Q: The target is a DUF2384 domain-containing protein from Pseudomonas, possibly just one domain of it: MEAAAPGRAGKAKAAVVKSKGVLFKTRYAAERYKATLEGKSTDLSKSALVASLLTSGASPDDLGAVYRVTKEGITIAALTEFTKSLQMFNSDYLLMALTGLSERTIQRRQQKPAEPLNSEQSARAFLGAQILEQAIRVIGTPELAEAWMSKPAIGLDGRRPIDLLDNSIGTQLVSEFLTRLEYGVYQ

The starting design is a 91-residue minibinder: MSLEEARKKMQLKINYRIFMKYFDAMEKKRKKENGGKAEGPLSEEEKKEYKELLKKANKEVKAKKKKLSKMSLEEVLAALIEVEEEEAMSQ

The predicted pose of the binder on its target:
Amino acid sequence: MEAAAPGRAGKAKAAVVKSKGVLFKTRYAAERYKATLEGKSTDLSKSALVASLLTSGASPDDLGAVYRVTKEGITIAALTEFTKSLQMFNSDYLLMALTGLSERTIQRRQQKPAEPLNSEQSARAFLGAQILEQAIRVIGTPELAEAWMSKPAIGLDGRRPIDLLDNSIGTQLVSEFLTRLEYGVYQ
Amino acid sequence: MSLEEARKKMQLKINYRIFMKYFDAMEKKRKKENGGKAEGPLSEEEKKEYKELLKKANKEVKAKKKKLSKMSLEEVLAALIEVEEEEAMSQ
Repeated sequence: MEAAAPGRAGKAKAAVVKSKGVLFKTRYAAERYKATLEGKSTDLSKSALVASLLTSGASPDDLGAVYRVTKEGITIAALTEFTKSLQMFNSDYLLMALTGLSERTIQRRQQKPAEPLNSEQSARAFLGAQILEQAIRVIGTPELAEAWMSKPAIGLDGRRPIDLLDNSIGTQLVSEFLTRLEYGVYQ
Repeated sequence: MSLEEARKKMQLKINYRIFMKYFDAMEKKRKKENGGKAEGPLSEEEKKEYKELLKKANKEVKAKKKKLSKMSLEEVLAALIEVEEEEAMSQ
């Protein structure tokens, strides 16, 4: 009853959808291709940015602004929104990793969303957010980046990347690894 | 999206797939040799194997970068969207 199914010749392959002269396996892919060529935004280009943690729209490349924001303190509300905007699994887990705070403390702070973290927690969280943004850009999706961050990596001596965010040396190790992945091995 | 941006995004997808192919293979071997454990410091033998793995992966990445530099915007975008569809289906 599910319609007049076509014959079985070549059945292993799904229908082919043509869009702008290129063939795709699905209508969804064909529509994304068409939209991308027409300049319409797609999920491909959207990601959370660490800029959302900065007040007044300051650039993350402006170290003076970054210093000021981390000194004054990032709120748990801003950090929570950052993690949710990345479509990451286990937002509470990411908050714990980024801040170093216990689950109980995170839940308590979420009841006071405007209260800032102290400068050490804020700086840690900003550096970790930068690593997450780098991982998403290099690996390609928040889901794949989270999966990679959560598992032991042979390139990081069998450590989980998420565990290395607990200090600046660990964040440097993860960042250098992602840079090598992005550009290959350079001299 | 410009051609340069599309090429960079496609190259990142290619790099990740190439490295993960080699990393997954080494992880499976490591688990077999270490009683099912993937975590913890690499042995000196594993460190040597990792360095050889990186050489192979980088060689493939460089070859793919050369091929990608010859593709048109339409070809790159079509390839990129196909890769993303495959990622969505596998998740």

Where do they meet?

A: The binder's first helix lies against target Ile139, Ile154, Leu181 and Glu182. The following loop and second helix reach target Pro152, Asp157 and Val185, while the third helix covers the area around target Arg32 and Tyr33. All structures and outcomes here are computed rather than measured, so real binding may differ.

Q: For the first round, rate binder changes Tyr16→Ile, Glu39→Val and Asn58→Leu together as positive, negative, or null for affinity.

A: Strongly negative, by prediction. Originally, Tyr16 rests on target Ile139, Glu39 rests on target Pro152, and Asn58 hydrogen-bonds to the backbone of target Val185. The variant cannot be placed reliably on the target, so contacts don't explain the loss. The start remains the running best.

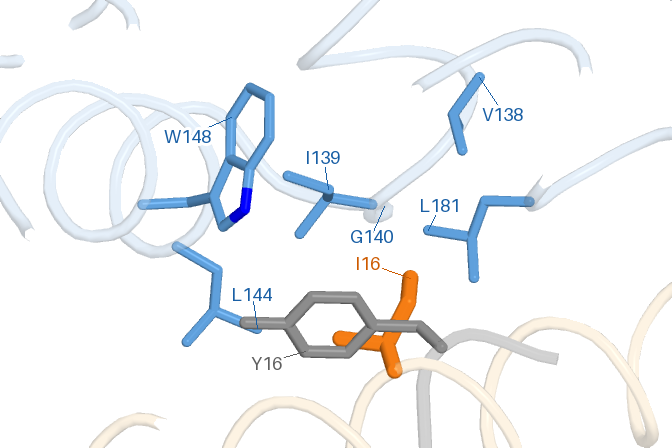
Tyr16→Ile, old side chain gray and new orange, with target residues including Ile139, Leu144 and Trp148 in blue. Each close-up shows one of several predicted models, with close polar atoms joined by dashes; the text follows the consensus of the predictions, so the two can differ.

Q: Which direction does binding move with Phe19→Ala?

A: Upward, in the prediction, making this the running best. In the first helix, Phe19 leans on target Leu181, whereas alanine meets target Tyr186. Binder Asn15 gains contact with target Gly184 and a backbone hydrogen bond to Tyr186, and binder Met20 reaches target Trp148. Removing the ring may let the helix settle closer, outweighing losses such as binder Lys8's salt bridge.

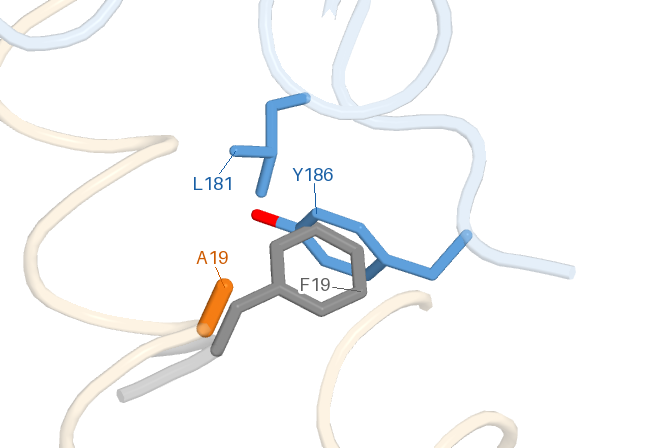
Phe19→Ala beside target Leu181 and Tyr186.

Q: What is the net effect of adding Pro41→Glu, Glu75→Ala and Glu87→Asn?

A: A net loss in predicted binding, so they are dropped. In the loop, Glu41 pairs with target Arg159 but also crowds target Asp157, a like charge. In the third helix, Asn87 largely gives up glutamate's contact with target Leu144, and position 75 has no lasting partner either way. Repulsion or lost packing could be responsible.

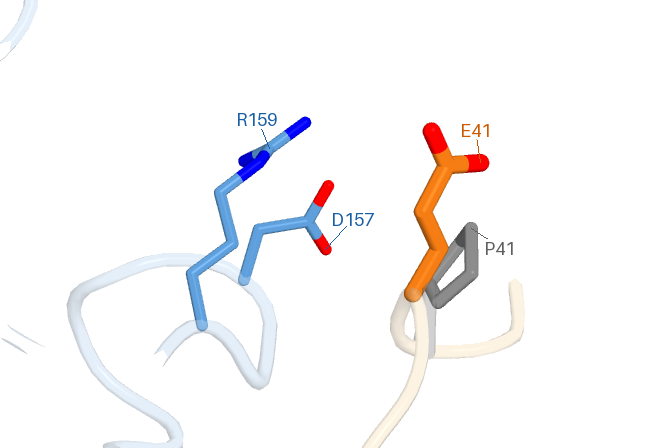
Pro41→Glu beside target Asp157 and Arg159.

Q: Tell me whether Met20→Glu, Phe23→Asn and Glu27→Ile affect binding.

A: They seem to: predicted binding improves, and this becomes the running best. Along the first helix, position 20 trades contact with target Trp148 for a salt bridge to Lys151. Position 23 exchanges packing against target Ile154 and Phe177 for hydrogen bonds to the backbone of Pro152 and Ile154. Ile27 settles onto those last two residues, which glutamate only grazes, and binder Lys8 regains its bridge to target Glu182. Each new side chain appears to suit its partner, but none can be credited alone.

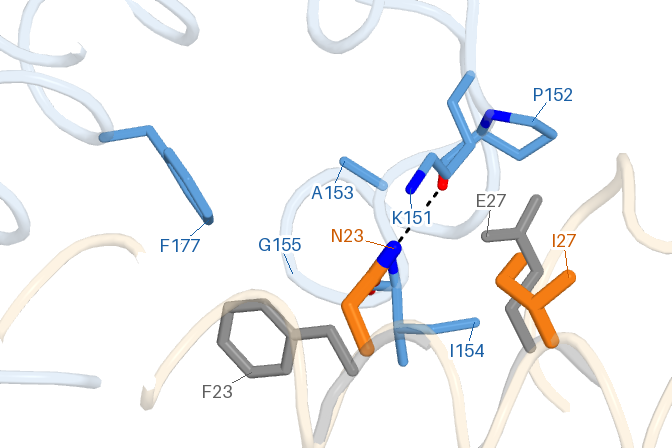
Phe23→Asn and Glu27→Ile near target Lys151, Pro152, Ile154 and Phe177.

Q: Should the combination of Asn15→Lys, Tyr16→Arg and Leu77→Met be avoided?

A: Yes, predicted binding drops. Lys15 keeps a hydrogen bond to target Glu182 but loses those to Leu181 and Tyr186. Arg16 holds target Ile139 but leaves Leu144 and Trp148, and Met77 keeps target Thr36 without Tyr33 or Leu37. Long, flexible replacements may fit these surfaces less snugly.

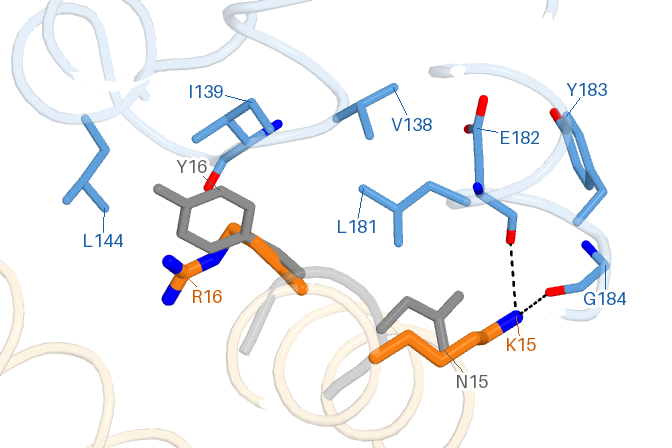
Asn15→Lys and Tyr16→Arg near target Ile139, Leu144, Leu181 and Glu182.

Q: How would you rate Glu74→Gln for affinity?

A: Null, as modelled, so the running best stands. This third-helix position goes from skimming target Tyr33 and Leu37 to resting on Val22. Its charge appears dispensable.

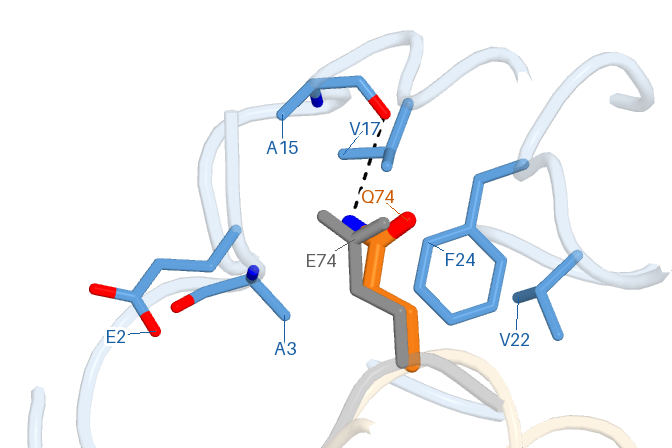
Glu74→Gln near target Val22 and Phe24, with the old binder laid onto the new pose.

Q: Which way does binding move with Lys8→Gln?

A: Nowhere; the prediction stays flat, and lysine remains. Neutral glutamine gives up the first helix's salt bridge to target Glu182, suggesting that this pair contributes little by itself.

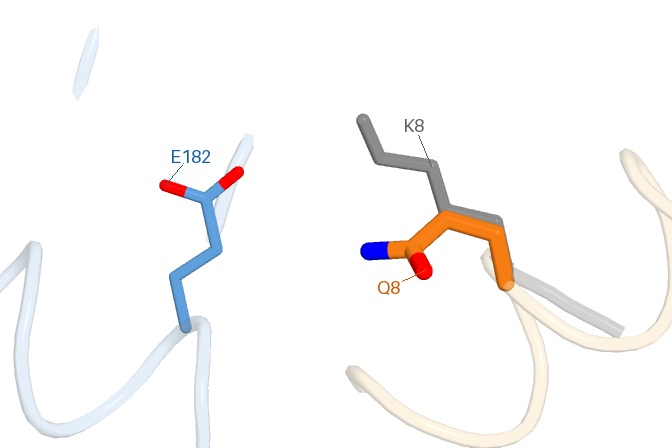
Lys8→Gln beside target Glu182.

Q: What is the net effect of Tyr16→Phe?

A: None is predicted, and tyrosine stays. Phenylalanine still lies against target Ile139 and Trp148, though no longer Leu144. An aromatic ring seems sufficient for this hydrophobic patch, with or without the hydroxyl.

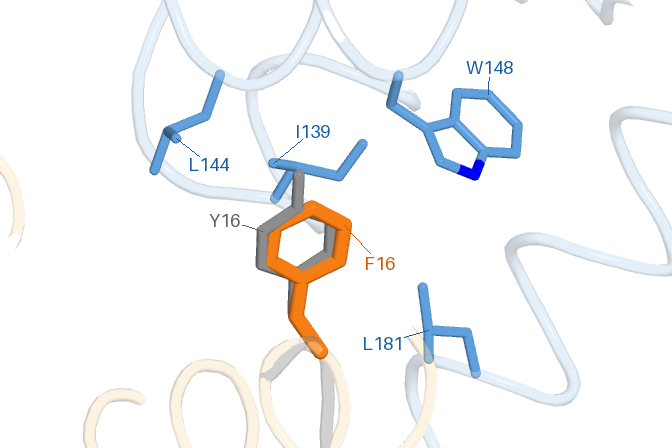
Tyr16→Phe among target Ile139, Leu144, Trp148 and Leu181.

Q: Does Met89→Tyr affect how the binder binds?

A: It doesn't appear to in the prediction, so it isn't kept. Near the end of the third helix, methionine has no regular partner, while tyrosine reaches target Thr26. That contact may be too peripheral to matter.

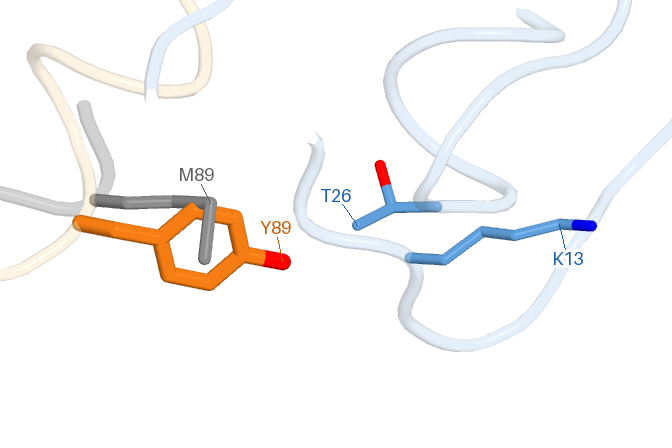
Met89→Tyr with target Lys13 and Thr26.

Q: Should Ile81→Asp be avoided?

A: Not necessarily; it's predicted to be neutral, though isoleucine stays. In the third helix, Ile81 nestles among target Phe24, Ala29, Arg32 and Tyr33. Charged aspartate merely brushes target Tyr28. The binder shifts, its Glu85 leaving target Thr26 and Ala29 while its Gln91 finds target Glu143. The contacts don't explain why losing so much packing is tolerated.

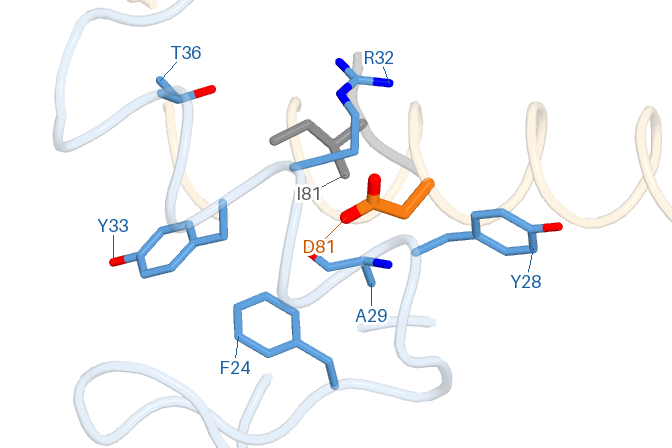
Ile81→Asp near target Phe24, Tyr28, Ala29, Arg32 and Tyr33.

Q: Rate Glu84→Arg as positive, negative, or null.

A: Null is the expectation, and the running best is unchanged. Glu84 forms a salt bridge with target Arg32 and touches Leu44. Reversing the charge removes both contacts, leaving arginine loosely beside target Leu37 and Lys40. The binder shifts and its Lys13 hydrogen-bonds to the backbone of target Ile139, which may compensate.

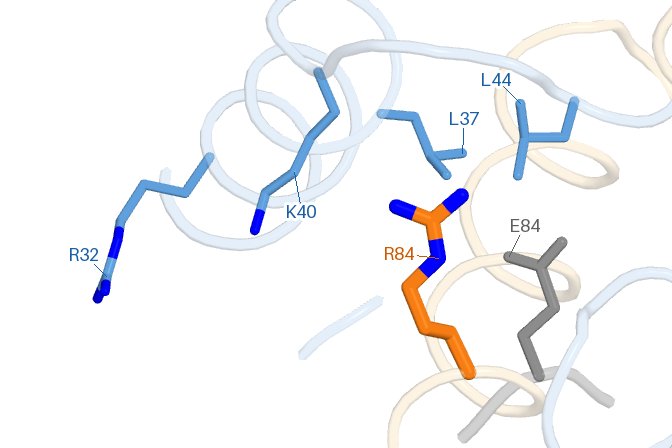
Glu84→Arg with target Arg32, Leu37, Lys40 and Leu44.

Q: Which direction does binding move with Leu12→Val, Tyr16→Gln and Asn23→Gln?

A: Sharply downward, by prediction, so none is kept. Val12 retains leucine's contacts with target Val138 and Glu182, but Gln16 loses the ring's packing against target Ile139, Leu144 and Trp148. The longer Gln23 bonds to the backbone of target Ile154 but no longer Pro152. Binder Glu20 and Asp24 also lose their bridges to target Lys151. Together, the changes probably loosen the first helix's fit.

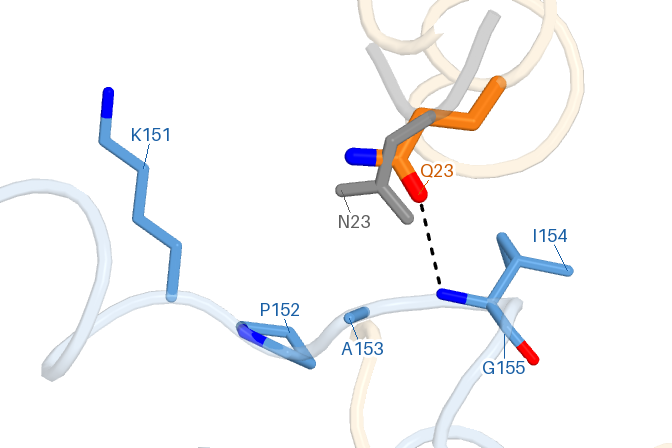
Asn23→Gln beside target Lys151, Pro152 and Ile154.

Q: What is the net effect of Asn15→Lys, Ala38→Glu and Glu39→Lys?

A: A net loss in computed binding, leaving the running best in place. Lys15 replaces asparagine's hydrogen bonds with a bond to the backbone of target Gly184. In the loop, position 38 remains marginal, while Lys39 stays on target Pro152 and pairs with Asp163, but sits near the target's positive Arg160. Binder Asn58 loses its bond to target Tyr186, as in the other Lys15 round. That casts suspicion on Lys15 without isolating it.

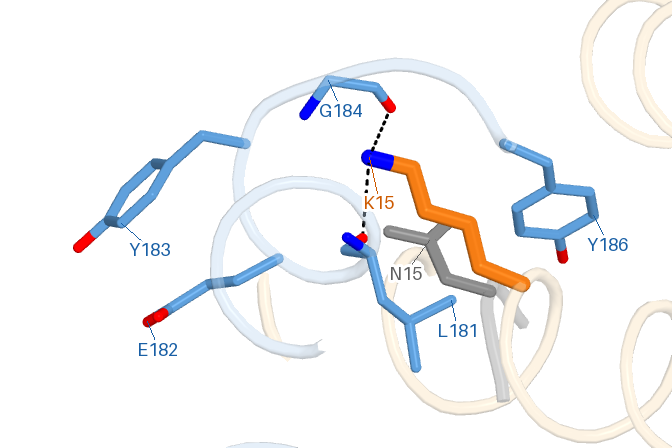
Asn15→Lys near target Leu181, Glu182, Gly184 and Tyr186.

Q: Tell me whether Ile81→Met affects binding.

A: It isn't predicted to, and isoleucine remains. Of isoleucine's partners, methionine keeps only target Tyr33, while binder Gln91 picks up target Glu143. As with aspartate, a close fit here seems optional.

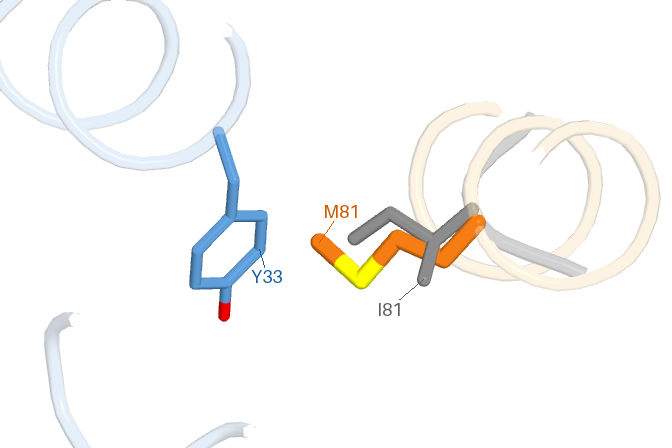
Ile81→Met beside target Tyr33, with the old binder laid onto the new pose.

Q: Should Val61→Thr be avoided?

A: Not necessarily; it's modelled as neutral, but isn't carried forward. In the second helix, similarly shaped threonine preserves valine's contact with target Tyr186 and adds a hydrogen bond. That bond may only repay the cost of taking a hydroxyl out of water.

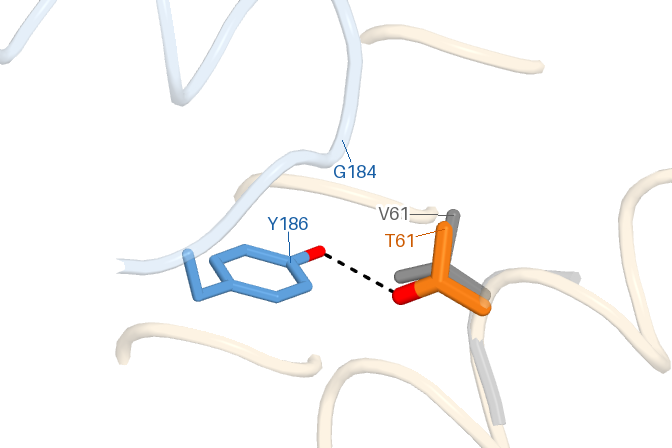
Val61→Thr with target Gly184 and Tyr186.

Q: Rate Tyr50→Glu, Leu54→Ala and Leu77→Tyr together for affinity.

A: Null, by prediction, so the running best holds. In the second helix, Glu50 keeps target Ile154 but loses Gly155, and Ala54 still meets target Tyr186 and Gln187. Tyr77 covers target Tyr33, Thr36 and Leu37, as leucine does. Most partners survive, which may explain the tolerance.

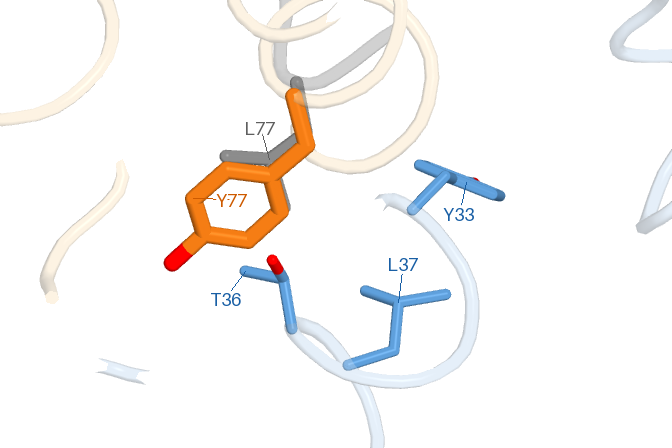
Leu77→Tyr against target Tyr33, Thr36 and Leu37.

Q: Which design is best overall?

A: The one carrying Phe19→Ala, Met20→Glu, Phe23→Asn and Glu27→Ile. It is predicted to bind far better than the start, with a confidently modelled interface: MSLEEARKKMQLKINYRIAEKYNDAMIKKRKKENGGKAEGPLSEEEKKEYKELLKKANKEVKAKKKKLSKMSLEEVLAALIEVEEEEAMSQ

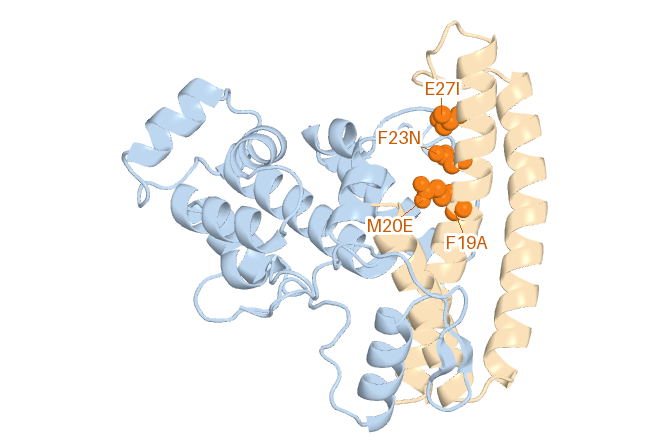
The final complex, target pale blue and binder pale orange, with side chains that differ from the start as orange spheres.

Q: So what does this target want from a binder?

A: The predictions favor a well-fitted first helix, with small alanine at binder position 19 facing target Tyr186. As a group, they favor an acid at 20 for target Lys151, a short amide at 23 for the backbone of target Pro152 and Ile154, and a hydrophobic side chain at 27 to cover those two residues.

They also appear to favor asparagine at 15 for the backbone around target Glu182, and an aromatic ring at 16 for target Ile139 and Trp148. Lysine at 15, nonaromatic residues at 16 and an acid at 41 beside target Asp157 look worth avoiding, although each is seen only alongside other changes. Binder positions 8, 61, 74, 81, 84 and 89 tolerate the single changes tried, and an extra contact there brings no predicted gain.